Shaping a minibinder against a YbaK domain protein

The target is a YbaK/aminoacyl-tRNA synthetase-associated domain-containing protein from Rhodospirillales. The site is a helix near its N terminus, along with neighbouring loop and strand residues.

Target sequence: MPEAFYRLKAFLSERGTAFRLTEHAPEGRTDLASALRGHALADSAKSMVVQVRTPGQADRYFLAVVPGHRRVDFKRIEQITGGKKASLAPAQLAGELTGCVMGAVPPFSFHPDLTPLVDPDLFDRAQVVFNAARLECSIWLAGSDFAALAKPHAAAIAEAELVPA

The starting binder is a helical protein of 87 residues: MDELDEDVLEFEQEFQQYGENLARNNPGAAEQISAQMAEFYRLMEEYARSRNDPEQRREKYEQLRQLYRSFLAFVAEVERRERRRRQ

Modelled complex:
């Protein structure tokens, strides 16, 4: 009985946010999950736990959320947060902060030490889809509902898309 | 998975099925259904957290069961009022 799954559903329900649940084969990779679910990769919310180090201060942790077809720009996170060095958090710590195995982390934080940073490229989608704290379960939100929940945490943190050769 | 887990998962399925159908057909009930669903999911989180505390786990199970019964009574009342309105 996964605690994080019900925390997520409670969070959405408390806000009156309609959501659709789908079950599928376990999958943690955003591109493979998008293919299983049958939607554009750009409609996926990809979540990563980022550690930011600043000399003389405790380490800070951020939930970086970008569209599934884009990568997180760690230098941009350093600039936005005023930190010295940003990198992926160690997997065990990321698990403690999110209550999820990696690959299953939804694009919302329920931990006071984990601050969301959500790329605005996700705000103009018709739908946003992500794993629901389980590798085998996903949530579909209307894009406008996702944007309303995520806009307070907006930060341009995705790398520029690569230009095809 | 044990008997308590099976029960609460069945409660959840019925909550979702009846809640979605009732909210769609009765917009005036949607706010209350949403509030009950939020409460149900909050209790499910607490139940899941209590897996290593059998006494607390049983207590959360009973709270889930009571909420489920209250929800079924609410569904029946809304359906009864809707049937009368159509007549």
């Amino acid at each position: 009985m996964p605690e994080a799954f019900y925390r997520l559903k409670a969070f959405l329900s408390e806000r009156g946010t309609a959501f659709r649940l789908t079950e599928h084969a376990p999958e943690g990779r955003t591109d493979l999950a998008s293919a299983l679910r049958g939607h554009a990769l750009a409609d996926s919310a990809k979540s990563m736990v980022v550690q930011v180090r600043t000399p003389g201060q405790a380490d800070r942790y951020f939930l970086a959320v970008v569209p599934g077809h884009r990568r997180v720009d760690f230098k941009r996170i350093e600039q936005i947060t005023g930190g010295k060095k940003a990198s992926l958090a160690p997997a065990q710590l990321a698990g403690e902060l999110t209550g999820c195995v990696m690959g299953a982390v939804p694009p919302f934080s329920f931990h006071p030490d984990l601050t969301p940073l959500v790329d605005p490229d996700l705000f103009d989608r018709a739908q946003v889809v992500f794993n629901a704290a389980r590798l085998e379960c996903s949530i579909w939100l209307a894009g406008s509902d996702f944007a309303a929940l995520a806009k307070p945490h907006a930060a341009a943190i995705a790398e520029a898309e690569l230009v095809p050769a | 998975m044990d008997e308590l887990d099976e029960d609460v998962l069945e409660f959840e399925q019925e909550f979702q099925q009846y809640g979605e159908n009732l909210a769609r057909n009765n917009p005036g009930a949607a706010e209350q259904i949403s509030a009950q669903m939020a409460e149900f999911y909050r209790l499910m989180e607490e139940y899941a957290r209590s897996r290593n505390d059998p006494e607390q786990r049983r207590e959360k199970y009973e709270q889930l069961r009571q909420l489920y019964r209250s929800f079924l009574a609410f569904v029946a009342e809304v359906e009864r009022r809707e049937r009368r309105r159509r007549q």

At the start, the binder's second helix supplies most of the contacts, meeting the target from M1 to E14, while its first helix reaches target M1, Y6 and K9. Each variant is made from the baseline, the best design so far, and compared with it. All structures and binding outcomes here are computed, not measured.

What happens with Y41W, in the binder's second helix?

Prediction: The variant outperforms the start in silico and becomes the baseline. Tryptophan lies against target Y6, K9 and A10, just as tyrosine did, and its larger ring probably covers that surface more fully. Elsewhere, binder V8 now touches target M1, and binder Q16 hydrogen bonds to target K9.

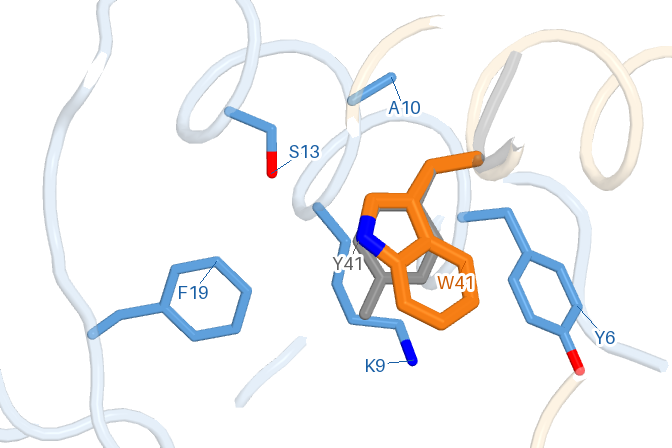
Y41W beside target Y6, K9, A10, S13 and F19, with the old side chain gray, the new one orange and the target's residues blue. The close-ups each come from a single predicted structure, whose polar contacts are dashed; the text goes by what most predictions agree on, which may be fewer bonds.

How do E12D and E20A in the first helix fare together with A48V in the second?

Prediction: This variant outperforms the baseline in silico, and all three changes carry forward. D12 keeps the salt bridge to target K9 but lets go of target Y6, and A20 loses a faint contact with target F19. V48 adds target Y6 to the M1 and E3 that alanine touched, while binder W41 extends to target S13 and F19. Closer nonpolar packing may explain the gain, though no single change can take the credit.

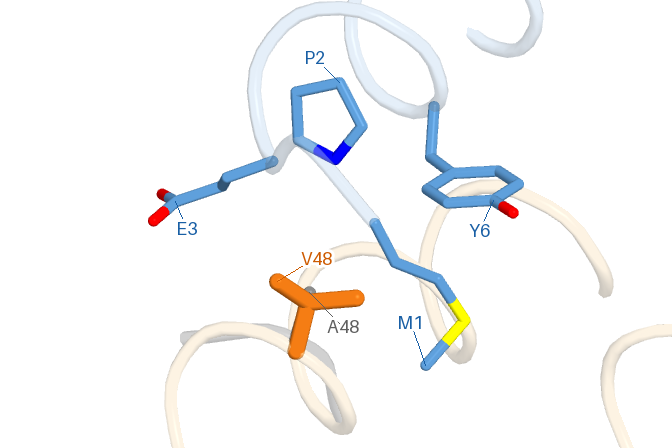
A48V with target M1, P2, E3 and Y6.

What does W41E do?

Prediction: The variant underperforms in silico by a wide margin, and it cannot be placed reliably on the target. W41 covered target Y6, K9, A10, S13 and F19. Glutamate could in principle pair with that lysine, but a small, charged side chain is probably a poor substitute for a broad ring on this largely nonpolar patch.

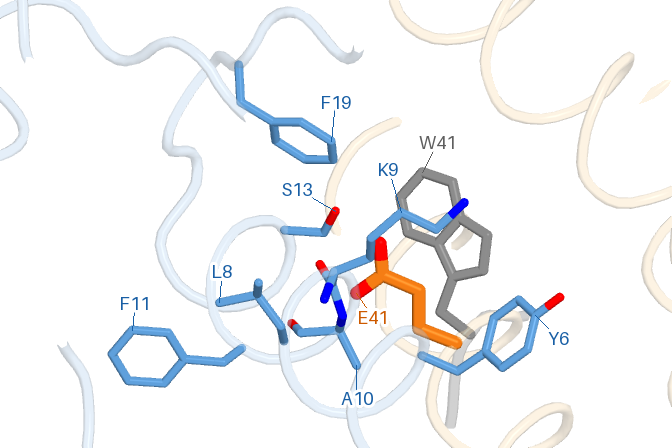
W41E laid onto the baseline's pose, near target Y6, K9, A10, S13 and F19.

What about Q16E in the first helix with A38V in the second?

Prediction: In silico, the pair greatly underperforms the baseline. E16 trades a hydrogen bond to target K9 for a salt bridge, but loses glutamine's contacts with target F19 and L21. V38 meets target S13 and E14 as alanine did. The cost could come from the lost contacts or from crowding by valine; either way, a new salt bridge does not guarantee a gain.

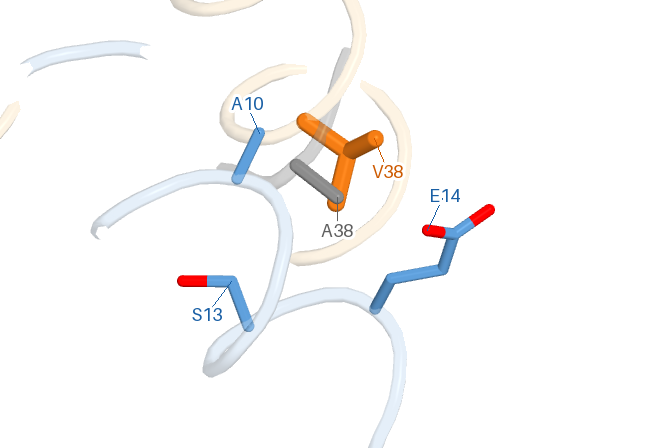
A38V with target A10, S13 and E14.

How does L9F, in the first helix, compare?

Prediction: It underperforms the baseline in silico. Phenylalanine still touches target M1, and binder D12 gains contact with target Y6, but binder V8, Y47 and V48 all lose M1. The bulky ring may shift the methionine, although those lost contacts need not be the cause of the decline.

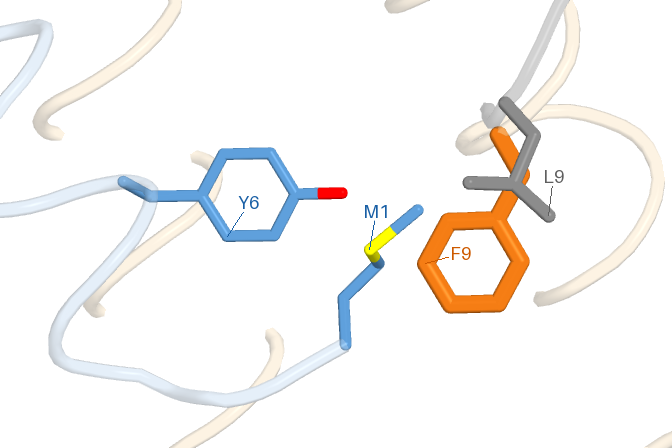
L9F with target M1 and Y6.

What follows from combining V8I, L9I and R42Q?

Prediction: The combination heavily underperforms in silico. Neither isoleucine in the first helix keeps a lasting contact with target M1, and binder Y47 and V48 lose it too. In the second helix, R42 touched target A10 and formed a salt bridge with target E14, whereas Q42 offers only a hydrogen bond to E14. Losing the charge pair is a plausible cause, but it is not tested alone.

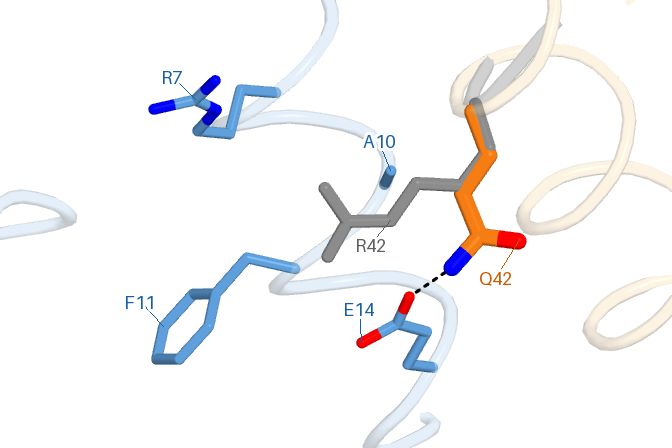
R42Q with target R7, A10, F11 and E14.

Where do D12N and E45G leave the design?

Prediction: It underperforms badly in silico, with no dependable bound arrangement. Binder D12 paired with target K9, and binder E45 lay against target E3 and R7, pairing with the arginine. Both negative charges are now gone. Glycine also removes a side chain and tends to destabilize helices, so several explanations remain open.

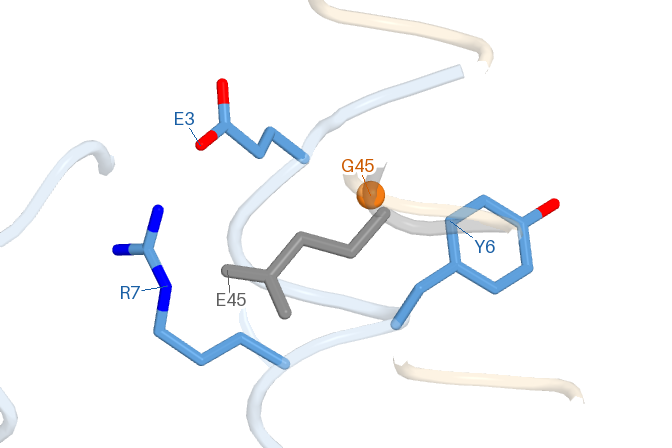
E45G laid onto the baseline's pose, near target E3, Y6 and R7.

What is the effect of M44Y and V48Y, a turn apart in the second helix?

Prediction: The variant sharply underperforms in silico, and its position on the target is uncertain. M44 rested on target Y6, and V48 fitted among target M1, E3 and Y6. Two rigid rings may be more than this space can hold, though either could be responsible.

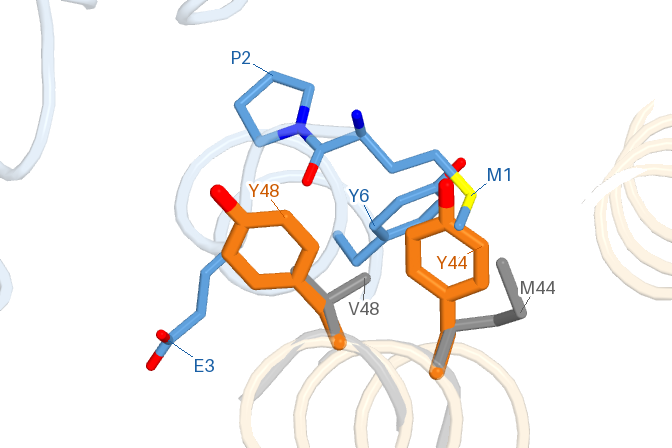
M44Y and V48Y laid onto the baseline's pose, near target M1, P2, E3 and Y6.

How does the binder respond to L9D?

Prediction: It roughly matches the baseline in silico, and leucine stays. Aspartate leaves target M1 and only grazes target Y6. Binder V8, Y47 and V48 lose M1 as they did with L9F, so those losses alone do not explain why phenylalanine fared worse. Position 9 may be more sensitive to bulk than to polarity.

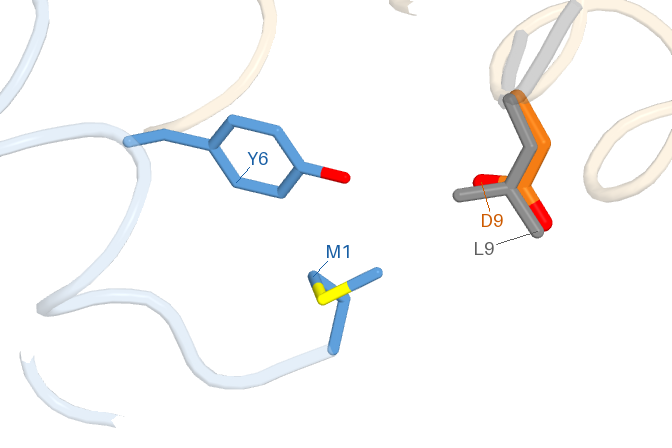
L9D with target M1 and Y6.

What comes of Q16E when joined by S34N and V48I?

Prediction: This trio underperforms the baseline in silico by a large margin. E16 keeps target L21 but loses K9 and F19. In the second helix, N34 settles against target G16, which serine only brushed, and I48 retains valine's partners, although binder R49 no longer rests against target E3. Both variants containing Q16E fare poorly, which casts suspicion on that change without isolating it.

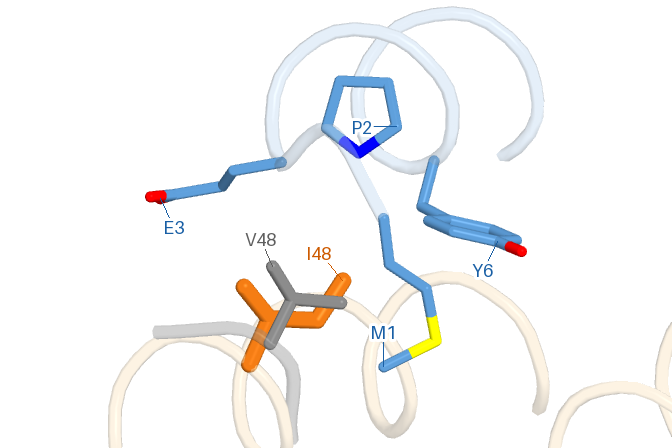
V48I with target M1, P2, E3 and Y6.

Does E45D make a difference?

Prediction: Yes, it greatly underperforms in silico. Aspartate has the same charge but is one carbon shorter. It still touches target R7, yet loses the salt bridge and the contact with target E3, while binder R42 slips off target A10. Reduced reach may matter here, as may aspartate's weaker tendency to form helices.

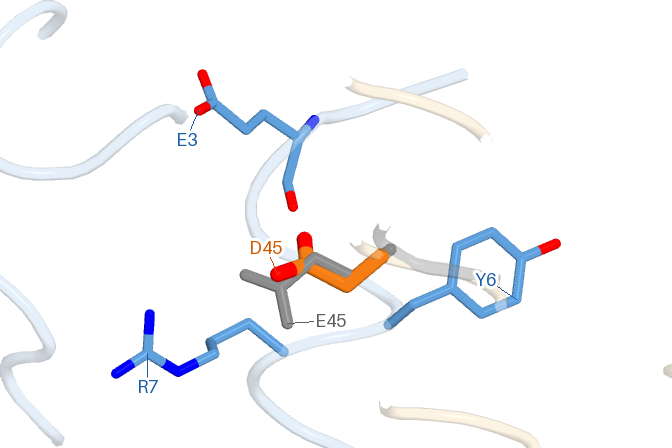
E45D with target E3, Y6 and R7.

What about D5S and Q16R, both in the first helix?

Prediction: The variant falls far short, underperforming in silico with no trustworthy placement. D5 touched target M1, while Q16 hydrogen bonded to target K9 and lay against F19 and L21. Arginine would bring a positive charge near that lysine, which may be unfavorable, but the serine could contribute too.

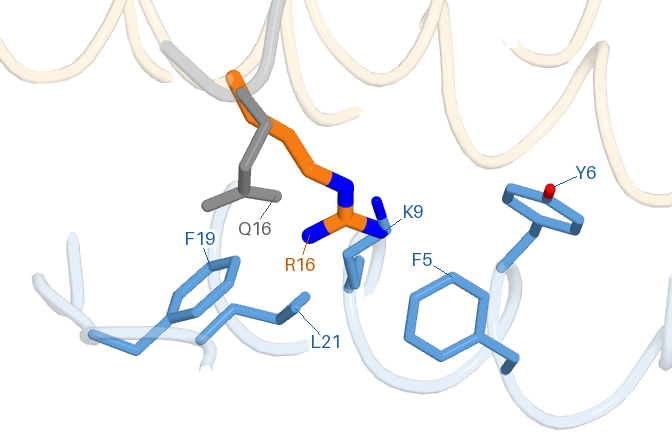
Q16R laid onto the baseline's pose, near target F5, Y6, K9, F19 and L21.

How does the design fare with Q13R in the first helix and S34H in the second?

Prediction: It outperforms the baseline in silico, and both changes are kept. Binder position 13 makes no persistent target contact before or after. H34 rests against target G16, where serine only skimmed S13 and G16. Glycine leaves its backbone exposed, so a flat ring could sit well there, although an indirect effect of R13 cannot be excluded.

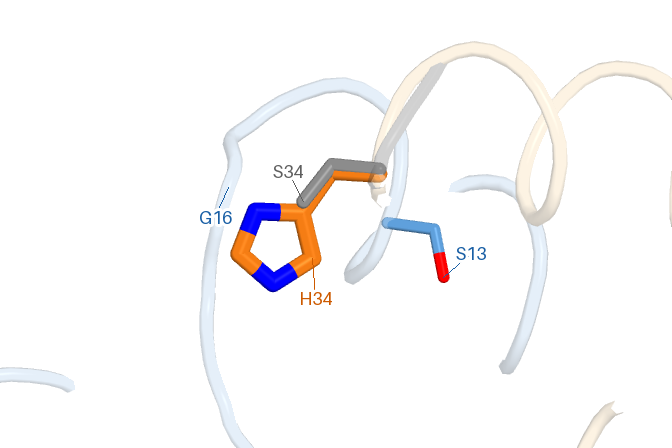
S34H with target S13 and G16.

What does D5F do on its own?

Prediction: In silico it underperforms by a great deal, and no bound arrangement emerges with confidence. D5 touched target M1, and a nonpolar ring might seem a natural partner for methionine. The contacts do not explain the result; extra bulk or the loss of a helix-stabilizing negative charge near the binder's N terminus are possibilities.

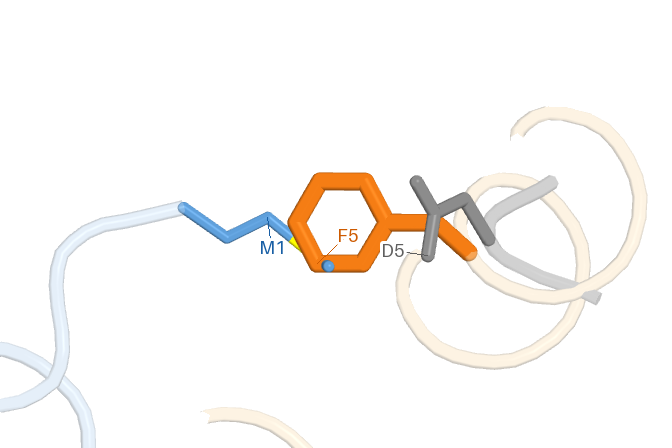
D5F laid onto the baseline's pose, near target M1.

What happens when A23I, W41Y and E45I come together?

Prediction: The variant runs about level with the baseline in silico and is not adopted. Position 23, in the first helix, stays clear of the target. Y41 keeps target K9 and A10 but loses S13 and F19. I45 gives up the salt bridge while touching target E3, Y6 and R7. Binder D12 and H34 gain hydrogen bonds to target Y6 and the G16 backbone, respectively, so gains may be offsetting losses.

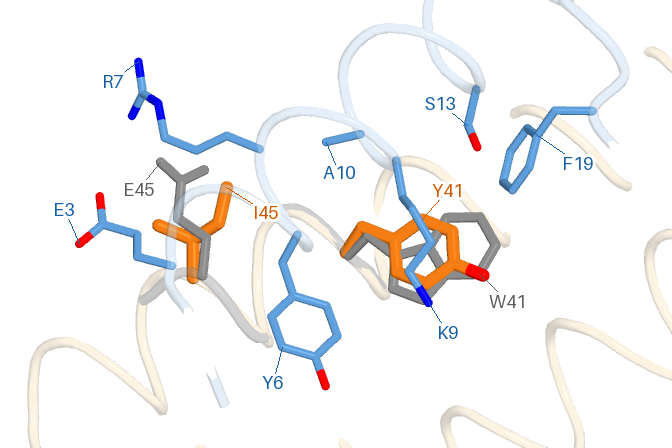
W41Y and E45I with target E3, Y6, R7, K9, A10, S13 and F19.

Does R58Q, in the third helix, alter the picture?

Prediction: It performs much like the baseline in silico and is set aside. Neither side chain makes a lasting contact with the target, which is consistent with this charge mattering little.

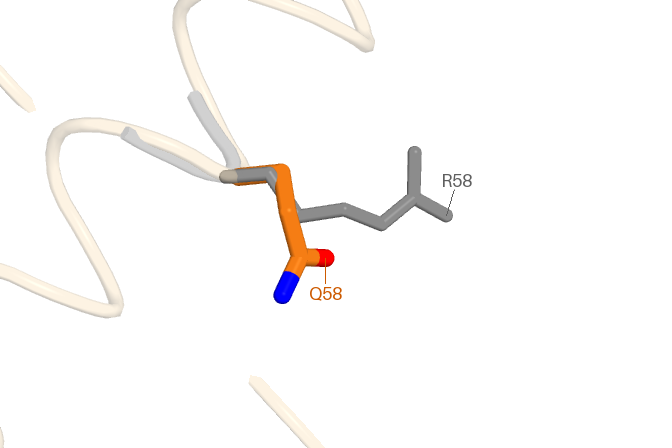
R58Q, with no target residue close enough to be drawn.

What if E45I accompanies R58Q?

Prediction: The pair is on a par with the baseline in silico, and neither change is kept. Q58 remains away from the target. I45 again adds target Y6 to its contacts with E3 and R7, and this nonpolar packing may make up for the missing salt bridge.

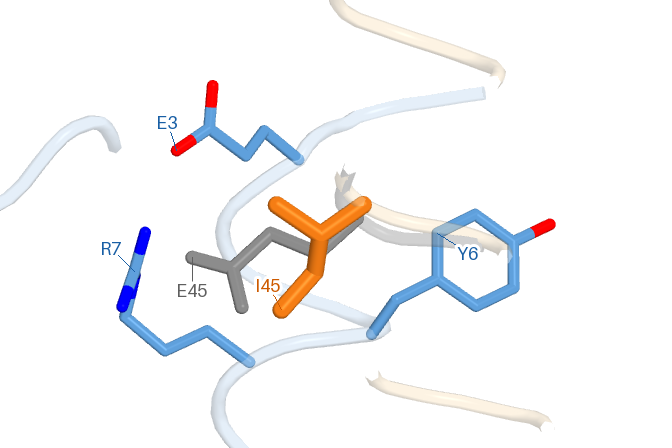
E45I with target E3, Y6 and R7.

And how does E45I fare alone?

Prediction: It about equals the baseline in silico, so glutamate remains. Isoleucine loses the attraction to target R7, but also removes a like charge beside target E3 and gains contact with Y6. The salt bridge therefore appears replaceable. Set beside E45D, this suggests that covering the surface matters more here than carrying a negative charge.

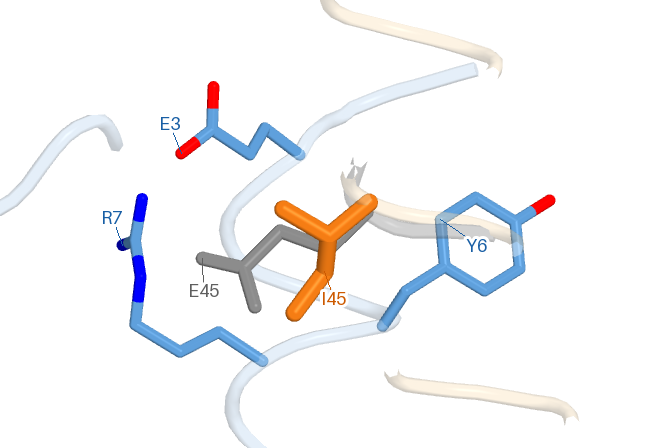
E45I alone, beside target E3, Y6 and R7.

The best design overall carries E12D, Q13R, E20A, S34H, Y41W and A48V. It far outperforms the start in silico, and its interface is predicted with confidence.

Final sequence: MDELDEDVLEFDREFQQYGANLARNNPGAAEQIHAQMAEFWRLMEEYVRSRNDPEQRREKYEQLRQLYRSFLAFVAEVERRERRRRQ

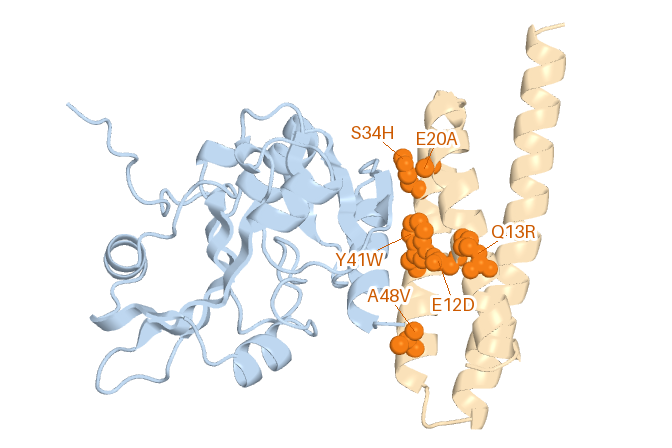
The whole final complex, with the target pale blue, the binder pale orange and side chains that differ from the start shown as orange spheres.

What does this target want from a binder? The predictions favor a broad aromatic side chain at binder position 41, preferably tryptophan, over target K9, A10, S13 and F19. At position 45 they accept glutamate or isoleucine, both of which span target E3 and R7. Around target Y6, they favor binder M44 and a compact V48, though the evidence comes from combined changes.

The same caution applies to the remaining preferences: binder D12 and Q16 engaging target K9, R42 pairing with target E14, A38 against target S13 and E14, and H34 against target G16. Binder R49 pairs with target E3 and Y47 touches target M1, but neither is varied.

The predictions argue most directly against glutamate at binder position 41, aspartate at 45 and phenylalanine at 5 or 9. Less certainly, they disfavor a charge at 16, glycine at 45 and paired tyrosines at 44 and 48.